A glutamine on one helix of the target, a bacterial HNH endonuclease, stands out in this site because it offers hydrogen bonds through both its side chain and its backbone. An isoleucine sits beside it, and a phenylalanine and a tyrosine present aromatic surfaces further along the chain.

Target sequence: MKLTKEQRNTLHQKYNGKCAYCGCDLPKKWHADHIEPIVRNWMDGTCEKPENENFENLNPACPSCNIQKNSYSLEQFRENIKEFVGSLNKYSTQYKFAKKYGLIEETEIEVKFYFEKL

Starting minibinder, 68 residues: GNLPVYDIDEMSLDEFKRIRREAIAELIRESGKTYSPAEIREMQNVFRIGFLDGYAEAVRVVRRRFVQ

Co-folded model of the target and the binder:
Amino acid sequence: MKLTKEQRNTLHQKYNGKCAYCGCDLPKKWHADHIEPIVRNWMDGTCEKPENENFENLNPACPSCNIQKNSYSLEQFRENIKEFVGSLNKYSTQYKFAKKYGLIEETEIEVKFYFEKL
Amino acid sequence: GNLPVYDIDEMSLDEFKRIRREAIAELIRESGKTYSPAEIREMQNVFRIGFLDGYAEAVRVVRRRFVQ
């Protein structure tokens, strides 16, 4: 959705100028992320879930978090982050070597977003 | 030439999606293969994750898994 200047300023400050997910200071080109996805058809631009196009369904996010969230639900985003360790074990020789020599240990902690810790 | 260098903190979501679409189209052309929609979605996901380490890394990991 298109935000007014006032709405965009309000969204920027929703978590005191921080990314909702990682907690970093929001850069100038921060993104308004749909918490629950609207899922667009790229061929014709229509939304599969237009009922989610409202201000209350927006979080402020840094570009890297929003790009990685990639129109997923919050819980799918959480699961995808958990799966990064699997990807490192499969594709990163540097990661496997660091783990082999004890410089990295894997944990079973739950992924918590910045807004969930407040 | 050199591959593009992008600053993710200066990138809109639409810019990222355009860059990814163009990069994947180039890789598909390079391979000479036909990929299923499921394989293309996986390329997109692999590119997105690789892009955490930059455009060149995103291209490299997709090429390694799907082209070579």

The structures and binding effects described here all come from computation, and none is measured. Each variant makes one change to the binder and is compared with the incumbent, the best design so far.

## Variant 1: D9A

D9, in the loop before the binder's first helix, rests against target P27. Trimming it to alanine is computed to be unfavorable. No reliable bound structure emerges, so the cause is uncertain, but the aspartate may shape the loop as well as touch the proline.

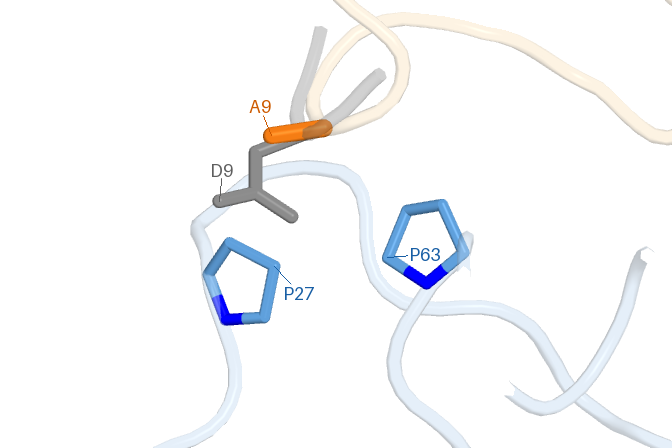
D9A near target P27 and P63, with the old side chain gray, the new one orange and target residues blue. Each close-up shows one of several predicted models, with close polar atoms joined by dashes; only those that persist from model to model count as bonds in the text.

## Variant 2: N45L

N45, on the binder's second helix, only grazes target N70 and Y72. Leucine, similar in size but nonpolar, is computed to be strongly unfavorable and leaves the binder's placement uncertain. Such light contacts do not explain so large a loss.

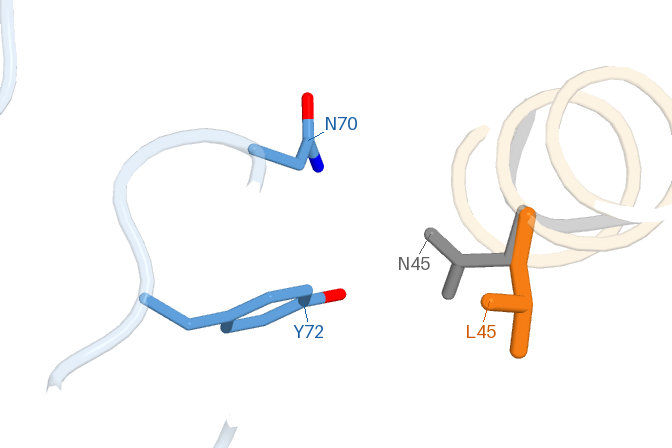
N45L laid onto the incumbent's pose, beside target N70 and Y72.

## Variant 3: S12T

This change adds a methyl group to S12, a binder loop residue that brushes target H31. It is computed to be essentially neutral, and serine stays. Threonine touches H31 just as lightly, suggesting that the methyl finds little to engage.

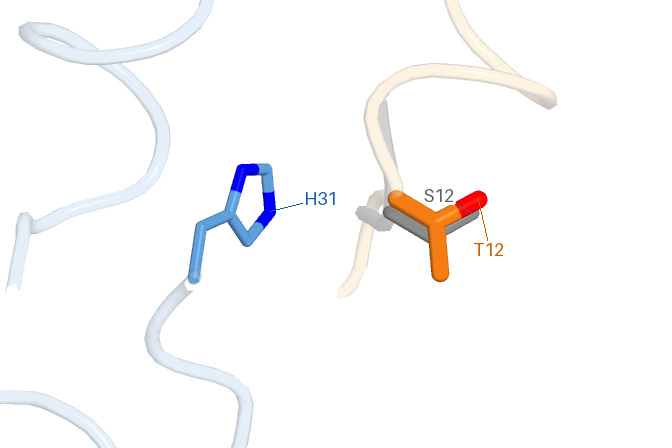
S12T beside target H31.

## Variant 4: R48V

From the second helix, binder R48 lies against target I67, Q68 and N70 and hydrogen-bonds to both the side chain and backbone of Q68. Valine is computed to be unfavorable, with no dependable pose. A short hydrocarbon cannot replace arginine's side-chain hydrogen bonds, which probably accounts for the loss.

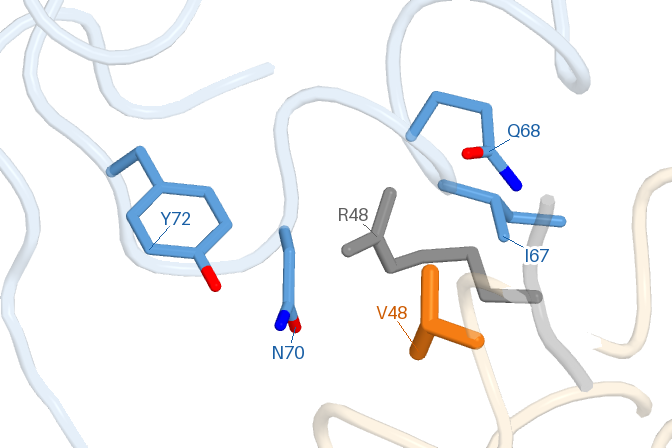
R48V with target I67, Q68, N70 and Y72.

## Variant 5: I8T

Binder I8 nestles against target S64 and I67 from the opening loop. The change to threonine is computed to be unfavorable, and the new contacts are unresolved. Threonine keeps the branched shape but is smaller and more polar, so it may cover I67 less well.

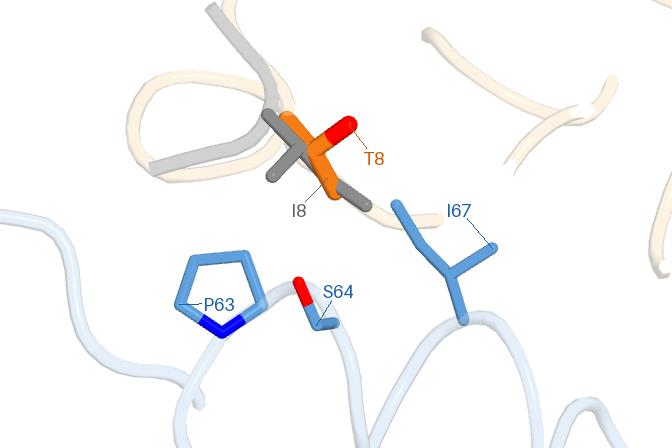
I8T near target P63, S64 and I67.

## Variant 6: E10W

Tryptophan replaces E10, a binder loop residue whose backbone hydrogen-bonds to target K29. The result is computed to be strongly unfavorable, with no trustworthy placement. Any residue here could in principle keep a backbone bond, so the likelier causes are the bulky ring and the loss of negative charge near a lysine.

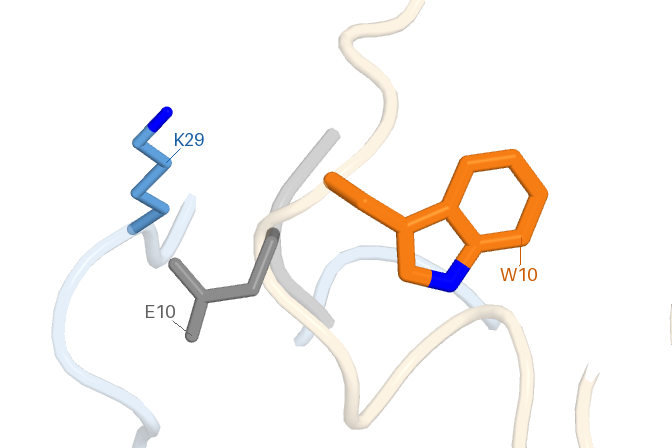
E10W superimposed on the incumbent's pose, near target K29.

## Variant 7: I8Y

Here a phenol ring takes the place of binder I8 against target S64 and I67. Tyrosine is computed to be unfavorable. Its position cannot be assigned with confidence, but a long, flat side chain may fit poorly where a compact one sat.

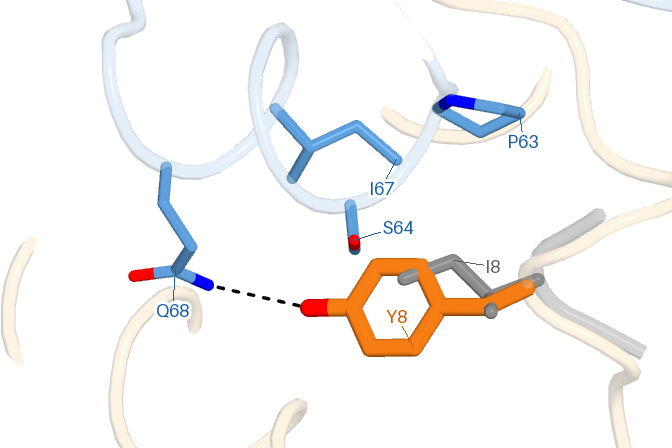
I8Y with target P63, S64, I67 and Q68.

## Variant 8: I8H

Histidine offers a smaller ring where binder I8 meets target S64 and I67. This change is also computed to be unfavorable and yields no clear pose. A polar imidazole is plausibly a poor partner for the hydrocarbon of I67.

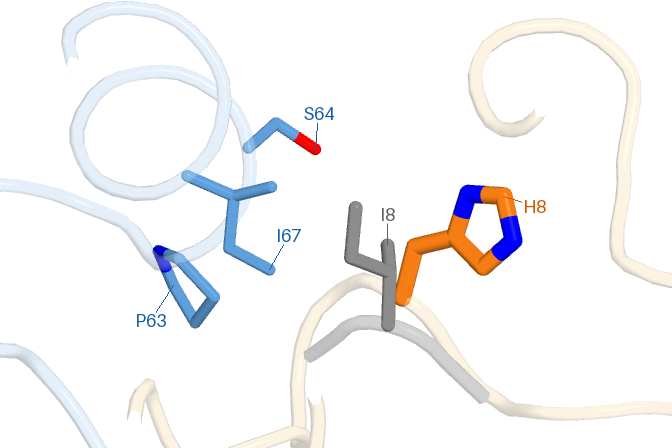
I8H beside target P63, S64 and I67.

## Variant 9: I8L

Leucine preserves the size and nonpolar character that binder I8 presents to target S64 and I67, while moving the branch point. It is computed to be unfavorable, with the bound geometry in doubt. Together, the changes at this position suggest that isoleucine's shape matters along with its hydrophobicity.

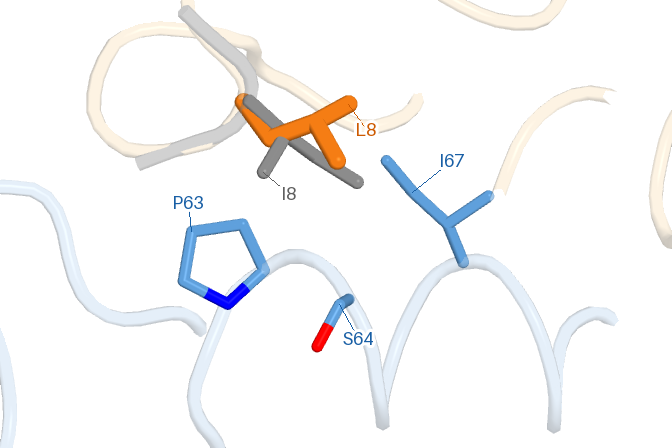
I8L alongside target P63, S64 and I67.

## Variant 10: L52F

L52, on the binder's second helix, contacts target Q68 and F84. Enlarging it to phenylalanine is computed to be unfavorable, and no convincing complex results. Aromatic rings often pair well, but the space beside F84 may be too tight for a rigid ring.

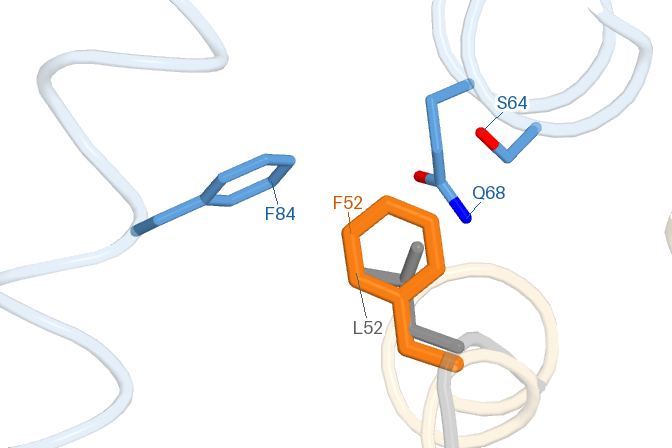
L52F with target S64, Q68 and F84.

## Variant 11: E10T

Small, uncharged threonine replaces binder E10 at the backbone hydrogen bond to target K29. The variant is computed to be unfavorable, though less so than E10W, and its contacts are uncertain. Losses with both a small and a large neutral residue suggest that glutamate's charge is useful.

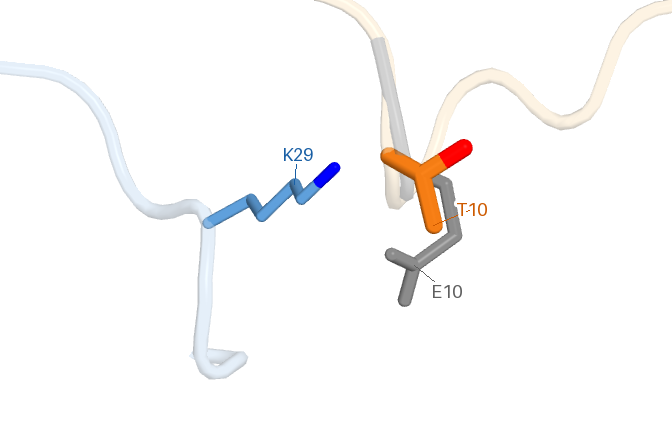
E10T next to target K29.

## Variant 12: F16L

F16, on the binder's first helix, leans on target I67. Leucine here is computed to be strongly unfavorable, leaving no well-defined pose. Both side chains are nonpolar, so the ring's breadth probably matters, either in covering I67 or in supporting the binder's own fold.

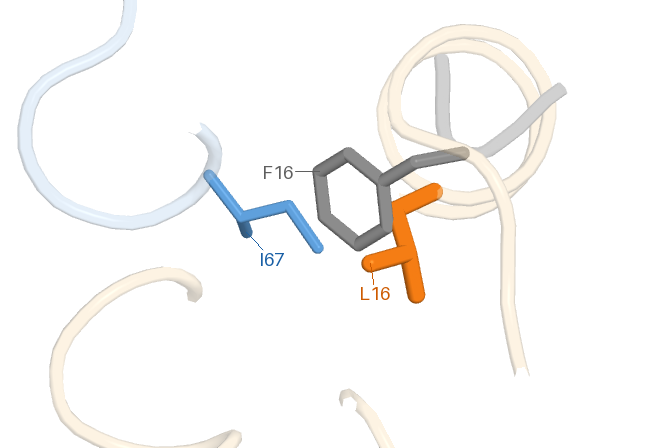
F16L beside target I67.

## Variant 13: R48Q

Glutamine keeps a hydrogen-bonding group where binder R48 bonds to target Q68 and touches I67 and N70. The substitution is computed to be unfavorable, without a reliable structure. Polarity alone seems insufficient: like valine, glutamine lacks arginine's reach and charge.

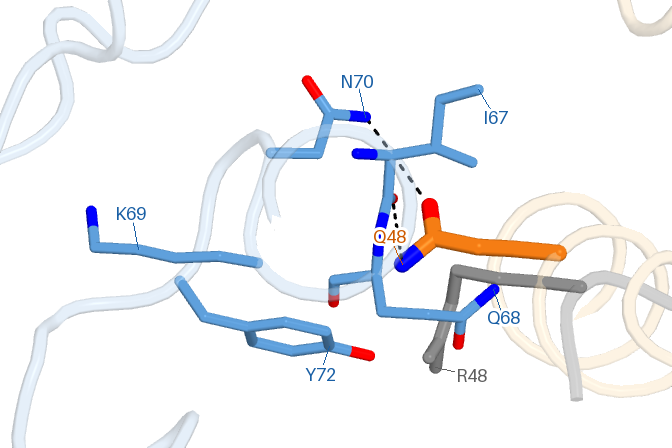
R48Q with target I67, Q68, K69, N70 and Y72.

## Variant 14: R65H

R65, on the binder's third helix, lies against target Y91 and hydrogen-bonds to it. Histidine is computed to be strongly favorable, and this variant replaces the starting design as the incumbent.

H65 keeps the packing against Y91 without the hydrogen bond. Elsewhere, binder E10 gains packing and a salt bridge with target K29, and binder M11 meets target I67, while binder R48 loses its contact with I67. A compact ring may suit the tyrosine better than a flexible arginine does, and the distant shifts suggest that some of the benefit comes from the binder settling differently.

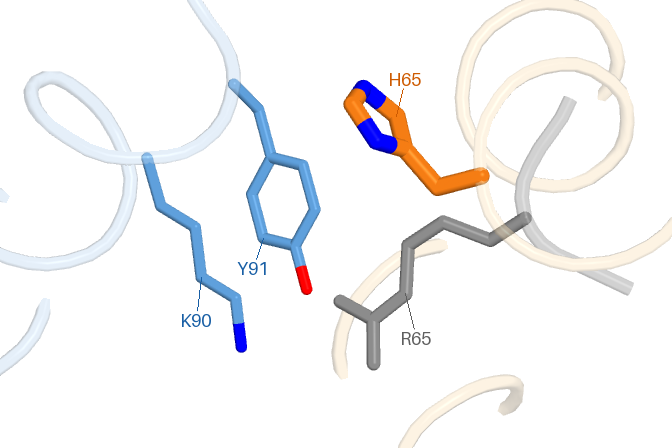
R65H near target K90 and Y91.

## Variant 15: G50F

With H65 in place, phenylalanine replaces G50, a residue of the binder's second helix that has no consistent target contact. The change is computed to be strongly favorable and is carried forward in the new incumbent. F50 lies against target Y91, probably burying surface that glycine cannot reach. Replacing a flexible glycine may also steady the helix.

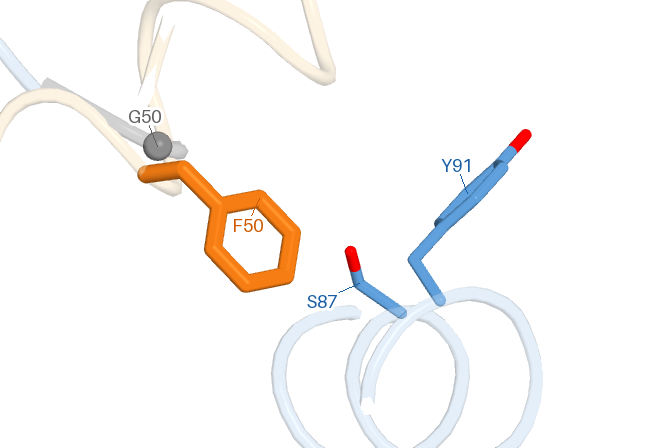
G50F with target S87 and Y91.

## Variant 16: V46I

Binder V46, one helical turn from F50, also touches target Y91. Isoleucine is computed to be about neutral, so the incumbent keeps valine. I46 makes the same contact, and its extra carbon apparently adds little.

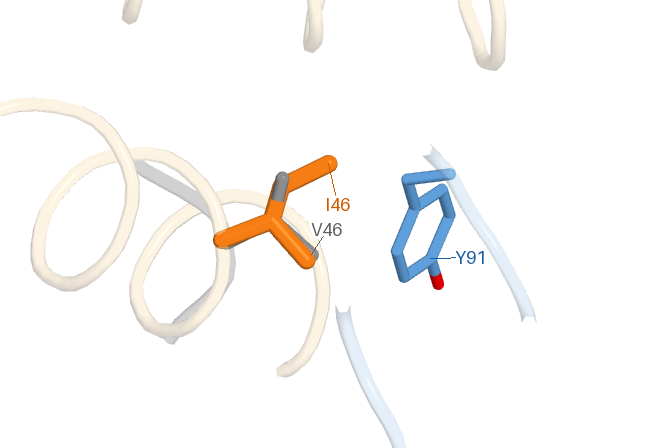
V46I beside target Y91.

## Variant 17: R48Y

In the incumbent, binder R48 still hydrogen-bonds to target Q68 and rests against Q68 and N70. Exchanging it for tyrosine is computed to be strongly unfavorable, and the binder cannot be placed reliably. A rigid phenol probably cannot reproduce arginine's hydrogen-bonding geometry, and its bulk may add to the cost.

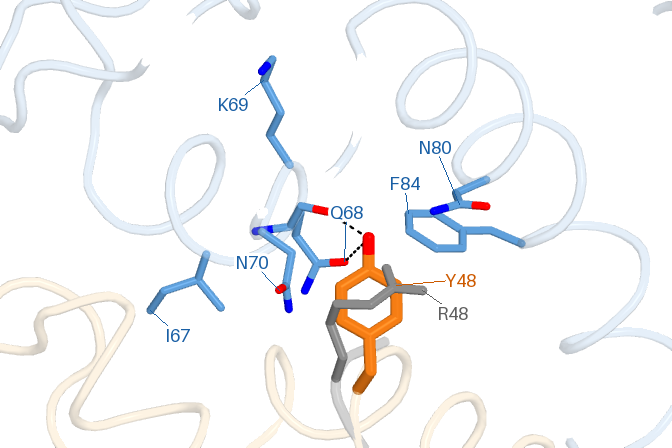
R48Y with target I67, Q68, K69, N70, N80 and F84.

## What the predictions favor

The best design carries G50F/R65H and is computed to be far more favorable than the start.

Final sequence: GNLPVYDIDEMSLDEFKRIRREAIAELIRESGKTYSPAEIREMQNVFRIFFLDGYAEAVRVVRRHFVQ

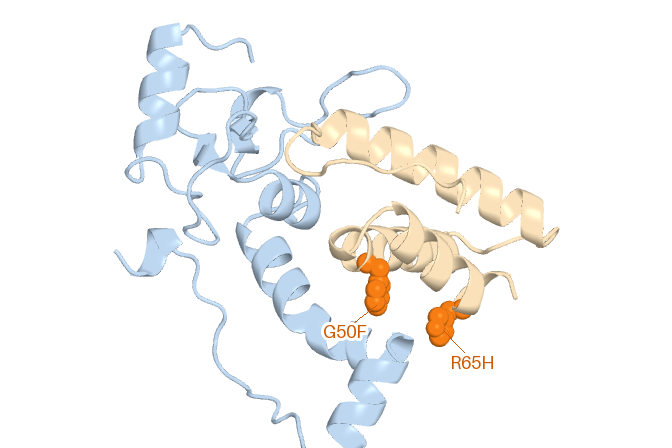
The whole final complex, with the target pale blue, the binder pale orange and the G50F/R65H side chains as orange spheres.

At target Y91, the predictions favor rings at binder positions 50 and 65, the sites of both gains. F50 and H65 pack there alongside binder V46, V61 and F66, while E42 supplies a hydrogen bond. Position 46 accepts valine or isoleucine. Nearby, target F84 meets the binder's aliphatic I49 and L52, and leucine is preferred to phenylalanine at 52.

Around target I67 and Q68, the predicted preferences are narrow: isoleucine at binder position 8 and phenylalanine at 16 to cover I67, and arginine at 48 to hydrogen-bond with Q68. Binder K17 and R20 add hydrogen bonds to target S71 and N70 respectively, though no variant tests them. In the binder's opening loop, the predictions favor aspartate at 9 against target P27 and glutamate at 10 opposite target K29, with the backbone of binder M11 bonded to target H31.

The predictions argue against neutralizing those loop acids, reshaping I8, shrinking F16, replacing R48 or exchanging N45 for leucine, however light its contacts appear. They favor a binder that keeps these residues and encloses target Y91 more fully.